# Substitutions in a nanobody against an archaeal DUF1937 protein

The starting design is a 120-residue nanobody (VHH), modelled against a helical surface and nearby loops of an archaeal DUF1937 domain-containing protein.

Target: MIEYLATPYTHENPFIMDFRAAVSDIIAADLMRQGRVIFAPITMCHPLATKYKLPQDWKFWGKFDEEFIKICGKLLVITLKGWKESTGVTAEIKLAKKYEIPIEYIDPEPYIKL

Starting design: QVQLQESGGGLVQAGGSLRLSCAASGSKYLPAGMGWYRQAPGKQRELLASITLSGSTTYADSVKDRFTISRDNAKNTVYLQINSLKPEDTAVYYCNSLLLIGSDGYEEYWGQGTQVTVSS

A model of the two together, with the target as the first chain:
């Protein structure tokens, strides 16, 4: 069963955007270490968008992400600050509900606490 | 109460080196970003170097080959190695940090600065 890892990502401040991508990577790696099958779209999107100057918004990536949501067995939502206001996360939650995919929420605090 | 404290400044002869440190205290979370700035008398504060949580760095062209930024997340400390110093590098050096603050989101914090003086 593939689990889709959703994170708030796009932000006007590039440091916050990098932080969001880094938290997604840290959590994905931890879940993979536990033997879970994780798809983390931000891990693929962020380096491609920054290196090759692709758009970073849902308008560009939404079709791509929807195809992966269709084949996953669970949506994981990282509740990092800004997740409720995220266009991408909001769209991913709506798609998970549409395809009757269970949603699990992950608290990022253990991964970013000093 | 988040506090940033710079150290490692001082008087040094041209061609010399210093390692600046900035230790953060009172923060609950890993910084989203950390940076070093300087301000010479009568000049605007300029960004010298920045580093993200993932370790990506950016440098001003004027210092790219002489300065190196690094961070130690375990010590919540950012460093600036400044080499081949010139009298024009004389300034107050400031660190800053972009921190996640509870329900208020992200806030930028500044240290008080450390003086670097380069004599000819």
């Amino acid at each position: 069963m593939i689990e889709y890892l959703a994170t708030p990502y796009t932000h006007e401040n590039p440091f916050i955007m990098d932080f969001r991508a880094a938290v997604s990577d840290i959590i994905a790696a931890d879940l993979m270490r536990q033997g879970r099958v994780i798809f983390a779209p931000i891990t693929m999107c962020h380096p491609l968008a920054t290196k090759y100057k692709l758009p970073q918004d849902w308008k560009f990536w939404g079709k791509f992400d929807e195809e992966f949501i269709k084949i996953c067995g669970k949506l994981l939502v990282i509740t990092l600050k800004g997740w409720k206001e995220s266009t991408g996360v909001t769209a991913e939650i709506k798609l998970a509900k549409k395809y009757e995919i269970p949603i699990e929420y992950i608290d990022p605090e253990p991964y970013i606490k000093l | 109460q988040v506090q940033l404290q710079e150290s490692g400044g001082g008087l040094v002869q041209a061609g010399g080196s210093l390692r600046l440190s900035c230790a953060a205290s009172g923060s609950k979370y890993l910084p989203a970003g950390m940076g070093w700035y300087r301000q010479a008398p009568g000049k605007q504060r300029e960004l010298l170097a920045s580093i993200t949580l993932s370790g990506s760095t950016t440098y001003a062209d004027s210092v790219k080959d002489r300065f190196t930024i690094s961070r130690d997340n375990a010590k919540n400390t950012v460093y600036l190695q400044i080499n081949s110093l010139k009298p024009e590098d004389t300034a107050v050096y400031y660190c800053n940090s972009l921190l996640l603050i509870g329900s208020d989101g992200y806030e930028e914090y500044w240290g008080q600065g450390t003086q670097v003086t380069v004599s000819s």

Numbering runs sequentially along each chain, without an antibody scheme. The nanobody's CDR1 lies along target residues Glu109 to Leu114, CDR2 meets the helix bearing Phe15, Asp18, Phe19 and Ala22, and CDR3 reaches target Ile16, Phe19 and Lys81.

All structures and binding outcomes here are computed predictions, not measurements. Each round alters the current lead, the best design so far, and is compared with it.

## Round 1: L53I

Suppose L53I were present. Would predicted binding be poorer?

Result: Yes, poorer. In CDR2, Leu53 rests against target Phe19 and Ala22, whereas isoleucine keeps only Phe19. Both are hydrophobic, so shape probably matters: isoleucine branches closer to the backbone.

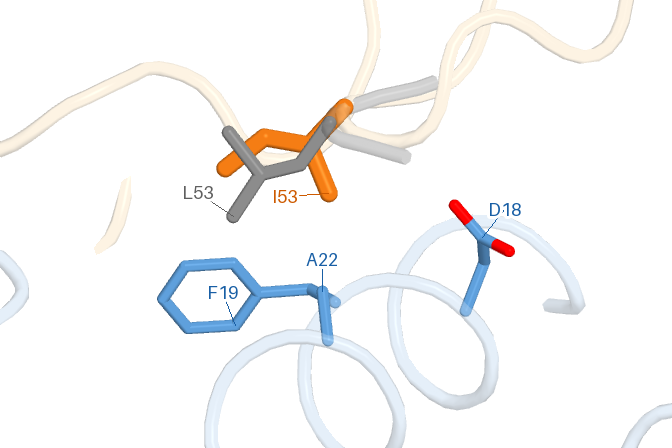
L53I beside target Asp18, Phe19 and Ala22, with the old side chain gray, the new one orange and target residues blue. Each close-up shows one of several predicted models, with close polar atoms joined by dashes; a bond that most other predictions lack is treated as absent in the text.

## Round 2: K28I/T52L

Is K28I/T52L a predicted upgrade or downgrade?

Result: A large downgrade. Ile28 in CDR1 preserves the backbone hydrogen bond to target Leu114. In CDR2, Leu52 still touches target Phe15 and Asp18 but lacks the hydroxyl that bonds Thr52 to Asp18. That loss is a plausible cause, though neither substitution is isolated.

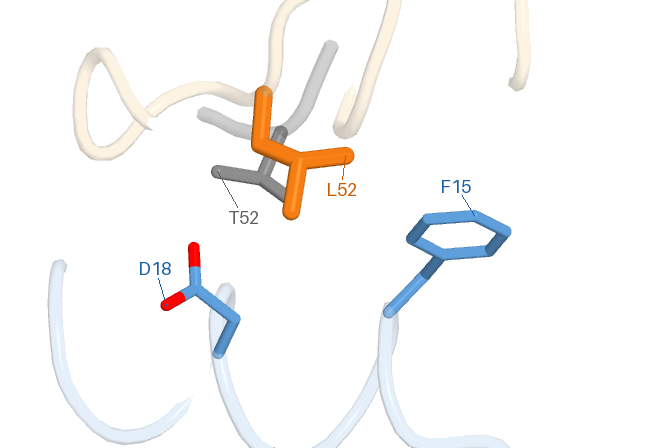
T52L beside target Phe15 and Asp18.

## Round 3: S54Y/G105T

Is S54Y/G105T tolerated without loss of predicted affinity?

Result: No, much is lost. In the lead, CDR2's Ser54 hydrogen-bonds to target Asp18, and CDR3's Gly105 grazes target Lys81. The variant has no reliable placement. Tyrosine may be too bulky, but Thr105 could also contribute.

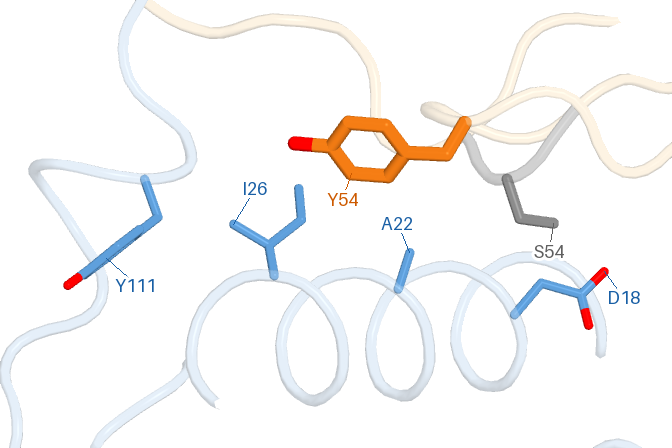
S54Y with target Asp18, Ala22, Ile26 and Tyr111.

## Round 4: A32D

Would A32D make this a poorer binder in the prediction?

Result: Yes, far poorer. Ala32 in CDR1 sits against target Phe19, and with aspartate the complex cannot be modelled confidently. Burying a carboxylate against an aromatic ring is probably costly.

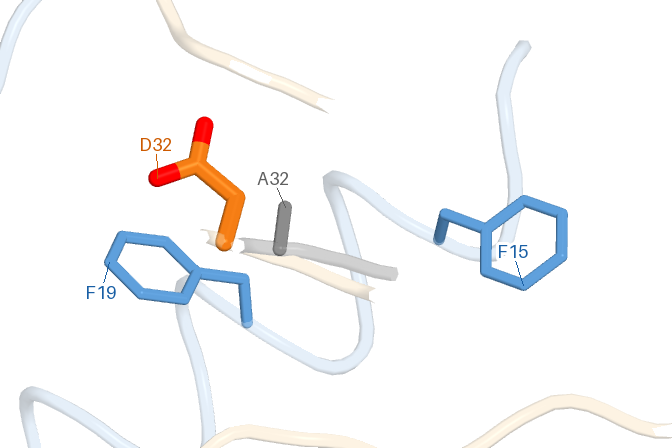
A32D with target Phe15 and Phe19.

## Round 5: Y29H/S103Q

For modelled binding, is Y29H/S103Q a step up or down?

Result: A step down. Like Tyr29, His29 in CDR1 hydrogen-bonds to target Glu109 and lies against Glu109, Ile112 and Lys113. In CDR3, Gln103 loses Ser103's backbone hydrogen bond to target Lys81. That loss or the smaller ring could be responsible.

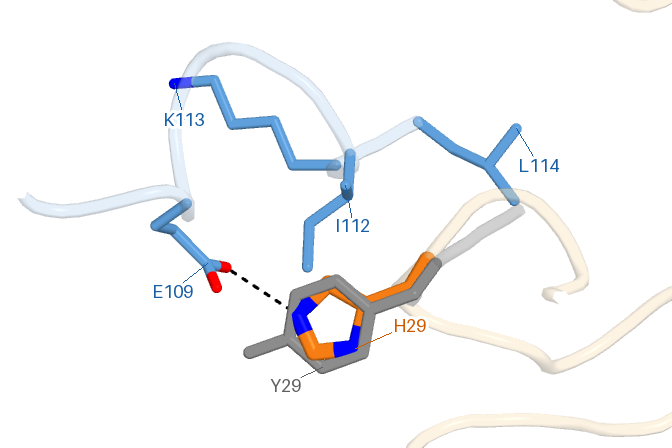
Y29H beside target Glu109, Ile112, Lys113 and Leu114.

## Round 6: L30E

Does predicted affinity survive L30E?

Result: No, it falls sharply. Glu30 in CDR1 retains leucine's backbone bond to target Ile112 and its contact with Ile112 and Leu114, but brings charge to these greasy neighbors. The disturbance seems to spread: binder Thr52 loses target Phe15 and its Asp18 hydrogen bond, while binder Leu53 trades Ala22 for Ile26.

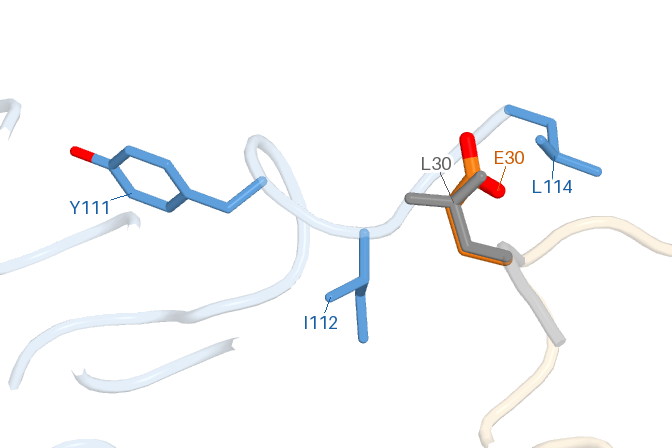
L30E beside target Tyr111, Ile112 and Leu114.

## Round 7: Y29F/L30P

Suppose Y29F/L30P were present. Would expected binding weaken?

Result: Yes, greatly, and no dependable pose emerges. Phenylalanine lacks the hydroxyl Tyr29 offers target Glu109. Proline has no backbone NH and restricts the loop where Leu30 bonds to target Ile112. Either could unseat CDR1.

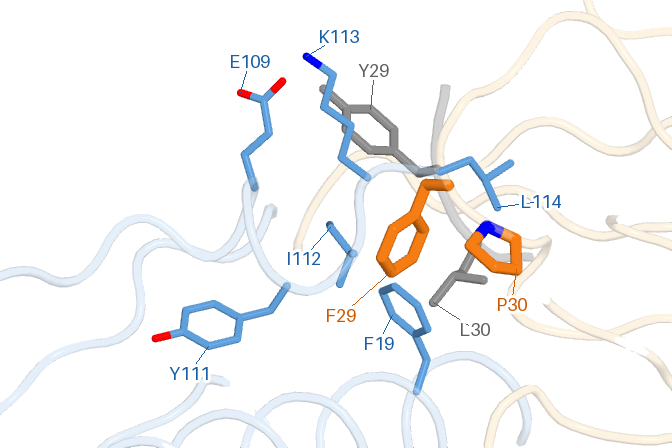
Y29F/L30P laid onto the earlier design's pose, with target Phe19, Glu109, Tyr111, Ile112, Lys113 and Leu114.

## Round 8: S54T/G105D

Is the S54T/G105D variant an upgrade or a downgrade in predicted binding?

Result: A steep downgrade. Here Thr54 touches target Ala22 and Ile26 instead of hydrogen-bonding to Asp18. Asp105, like glycine, only brushes target Lys81. The lost bonds may matter, but this pair cannot show which substitution causes their loss.

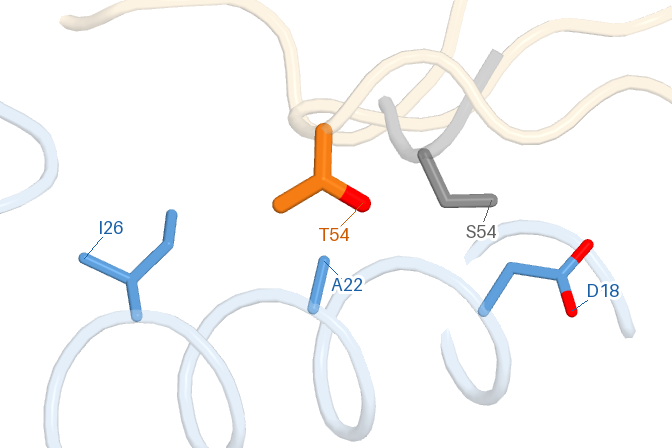
S54T beside target Asp18, Ala22 and Ile26.

## Round 9: L53D

Is L53D tolerated without loss of modelled affinity?

Result: No, the loss is large, and the nanobody's placement becomes uncertain. Aspartate replaces the hydrophobic cover over target Phe19 and Ala22 with a charge that target Asp18 may also repel.

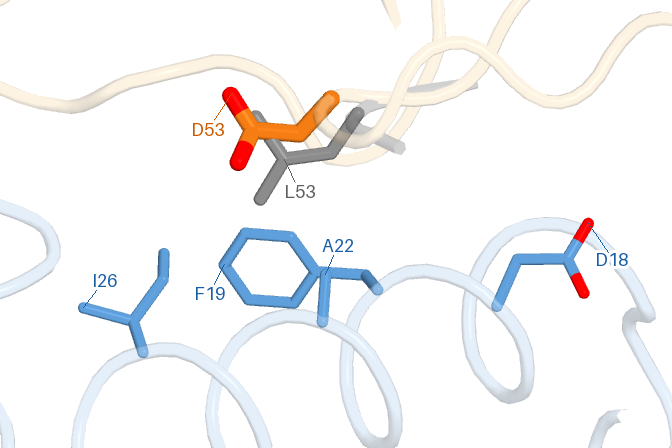
L53D with target Asp18, Phe19, Ala22 and Ile26.

## Round 10: Y29F/T52V

With Y29F/T52V, would the nanobody be predicted to bind less well?

Result: Yes, much less well, with no trustworthy pose. Both substitutions roughly preserve shape but remove a hydroxyl, which Tyr29 directs at target Glu109 and Thr52 at target Asp18. This suggests that at least one of those bonds matters.

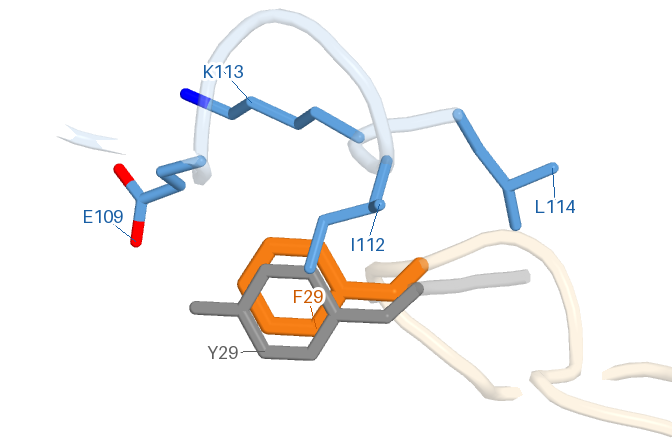
Y29F with target Glu109, Ile112, Lys113 and Leu114.

## Round 11: S54F

Does S54F upgrade or downgrade computed binding?

Result: It downgrades it severely, leaving the binding arrangement unresolved. This substitution stands alone, so the cost belongs to position 54. Phenylalanine cannot replace serine's side-chain bond to target Asp18 and probably crowds the helix.

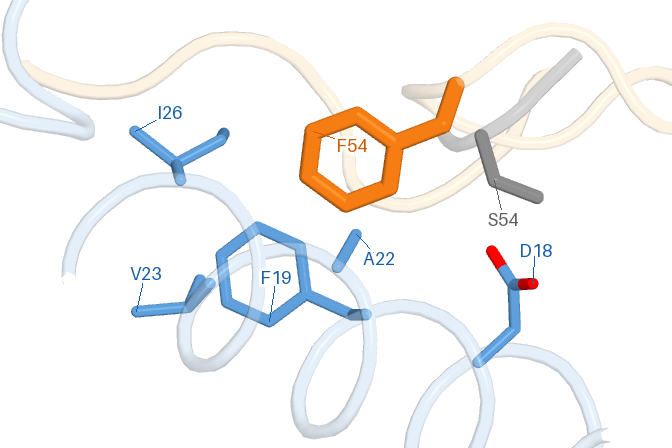
S54F laid onto the earlier design's pose, with target Asp18, Phe19, Ala22, Val23 and Ile26.

## Round 12: S54L/G105Y

Can the lead take S54L/G105Y without losing predicted affinity?

Result: No, it loses a great deal. Leu54 gives up the bonds to target Asp18 for contact with Ala22, Asp25 and Ile26, while Tyr105 hardly engages target Lys81. Binder Asn76, in the framework, loses target Leu114, and binder Leu100 loses Lys81. The new contacts apparently cannot compensate, although blame cannot be divided between the substitutions.

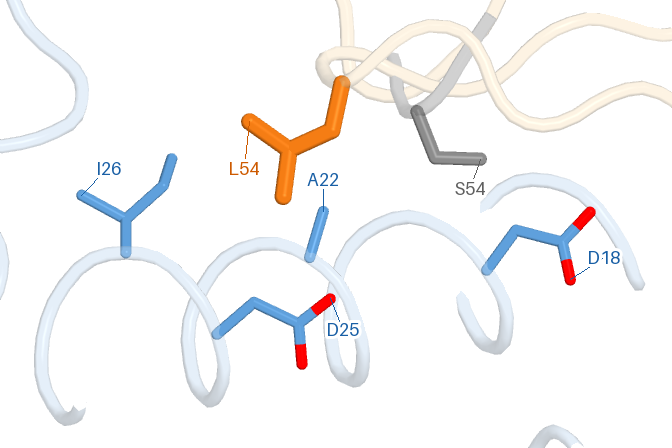
S54L beside target Asp18, Ala22, Asp25 and Ile26.

## Round 13: L98A

Suppose L98A were present. Would the model show poorer binding?

Result: Yes, poorer. Leu98 in CDR3 leans on target Ile16, whereas alanine only skims Asn13, Phe15 and Ile16. Binder Leu100 gains target Phe19 and binder Tyr106 bonds to the backbone of target Lys81, but the short side chain probably leaves this hydrophobic patch underfilled.

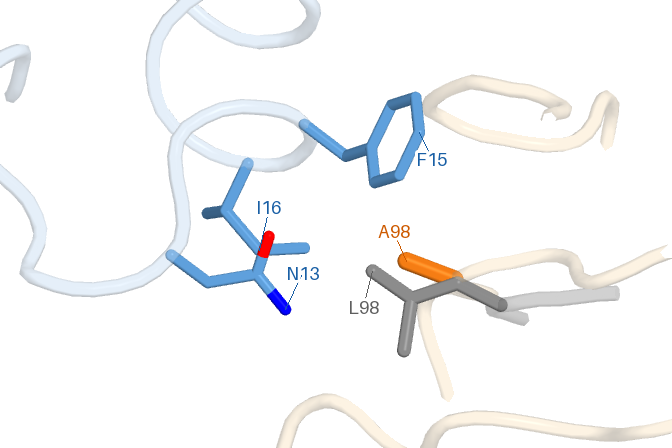
L98A beside target Asn13, Phe15 and Ile16.

## Round 14: L53K/L98F

Is L53K/L98F expected to be an upgrade or a downgrade?

Result: A major downgrade. Lys53 keeps target Phe19 and adds a backbone bond to Asp18, but loses Ala22. Phe98 moves from target Ile16 to Asn13 and Phe15. Either the charge or the larger ring may fit badly where leucine sat.

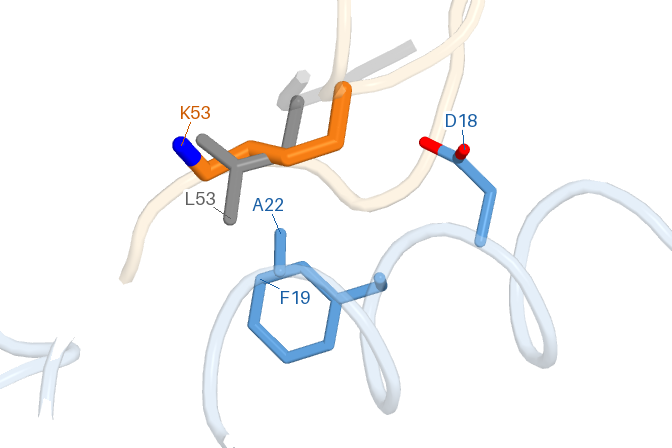
L53K beside target Asp18, Phe19 and Ala22.

## Round 15: Y106I

Is Y106I tolerated without loss of predicted affinity?

Result: Yes, and it even improves, making this variant the current lead. In CDR3, Tyr106 touches target Ile16 and Phe19, while isoleucine keeps only Ile16. Binder Leu100 leaves target Lys81 for Ile16 and Phe19, binder Leu98 shifts from Ile16 to Phe15, and binder Ser50 loses Phe15. The smaller side chain seems to let CDR3 settle better over the hydrophobic patch.

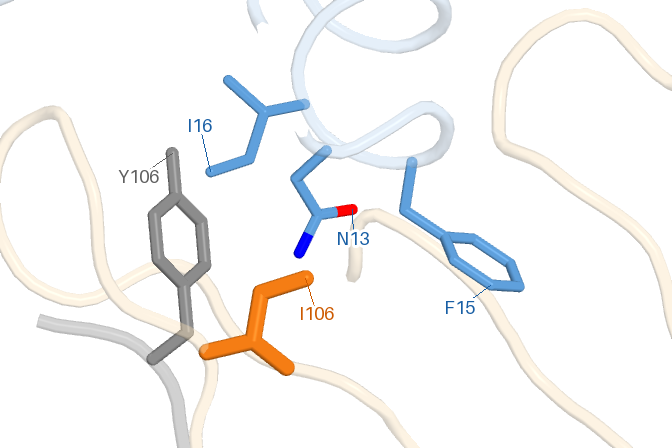
Y106I, with the old binder laid onto the new pose, beside target Asn13, Phe15 and Ile16.

## Round 16: S54T/T58E

Suppose S54T/T58E were added to the Y106I lead. Would predicted binding be poorer?

Result: No, better, and both substitutions are kept. Thr54 retains serine's backbone and side-chain bonds to target Asp18 and adds close contact with Asp18, Ala21 and Ala22. Binder Ile106 gains target Phe15. Position 58 in CDR2 has no persistent target contact before or after.

Threonine's extra methyl may improve the fit, but neither substitution is isolated. Unlike round 8, this variant has Gly105, Ile106 and Glu58, so threonine's effect may depend on its surroundings.

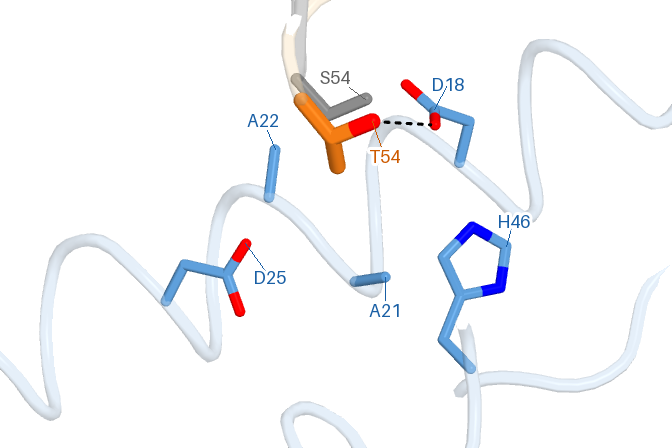
S54T beside target Asp18, Ala21, Ala22, Asp25 and His46.

## What the target wants from a binder

The best design overall is Y106I/S54T/T58E, with a confidently modelled interface and better predicted binding than the start.

Final design: QVQLQESGGGLVQAGGSLRLSCAASGSKYLPAGMGWYRQAPGKQRELLASITLTGSTEYADSVKDRFTISRDNAKNTVYLQINSLKPEDTAVYYCNSLLLIGSDGIEEYWGQGTQVTVSS

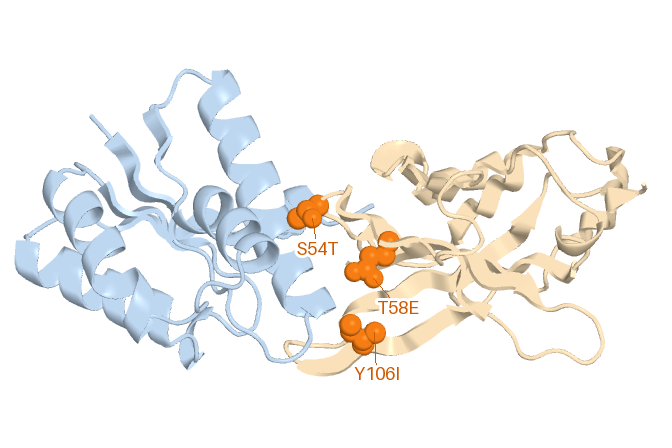
The final complex, with the target pale blue, the binder pale orange and side chains that differ from the start as orange spheres.

The predictions favor hydrophobic cover for target Phe15, Ile16, Phe19 and Ala22: a small alanine at binder position 32, leucines at 53, 98 and 100, and isoleucine over tyrosine at 106. Target Asp18 appears to want small hydroxyl side chains, with threonine at binder position 52 and serine or, in the final setting, threonine at 54. In CDR1, the favored arrangement has Tyr29 bonded to target Glu109, Leu30 against target Ile112 and Leu114, and intact backbone bonds from binder positions 28 and 30.

The predictions argue against acidic side chains at binder positions 30, 32 and 53, isoleucine at 53, bulky ones at 54 and alanine at 98. Losing the hydroxyls at 29 and 52, putting proline at 30 or replacing Gly105 also looks risky, though that evidence comes only from paired substitutions.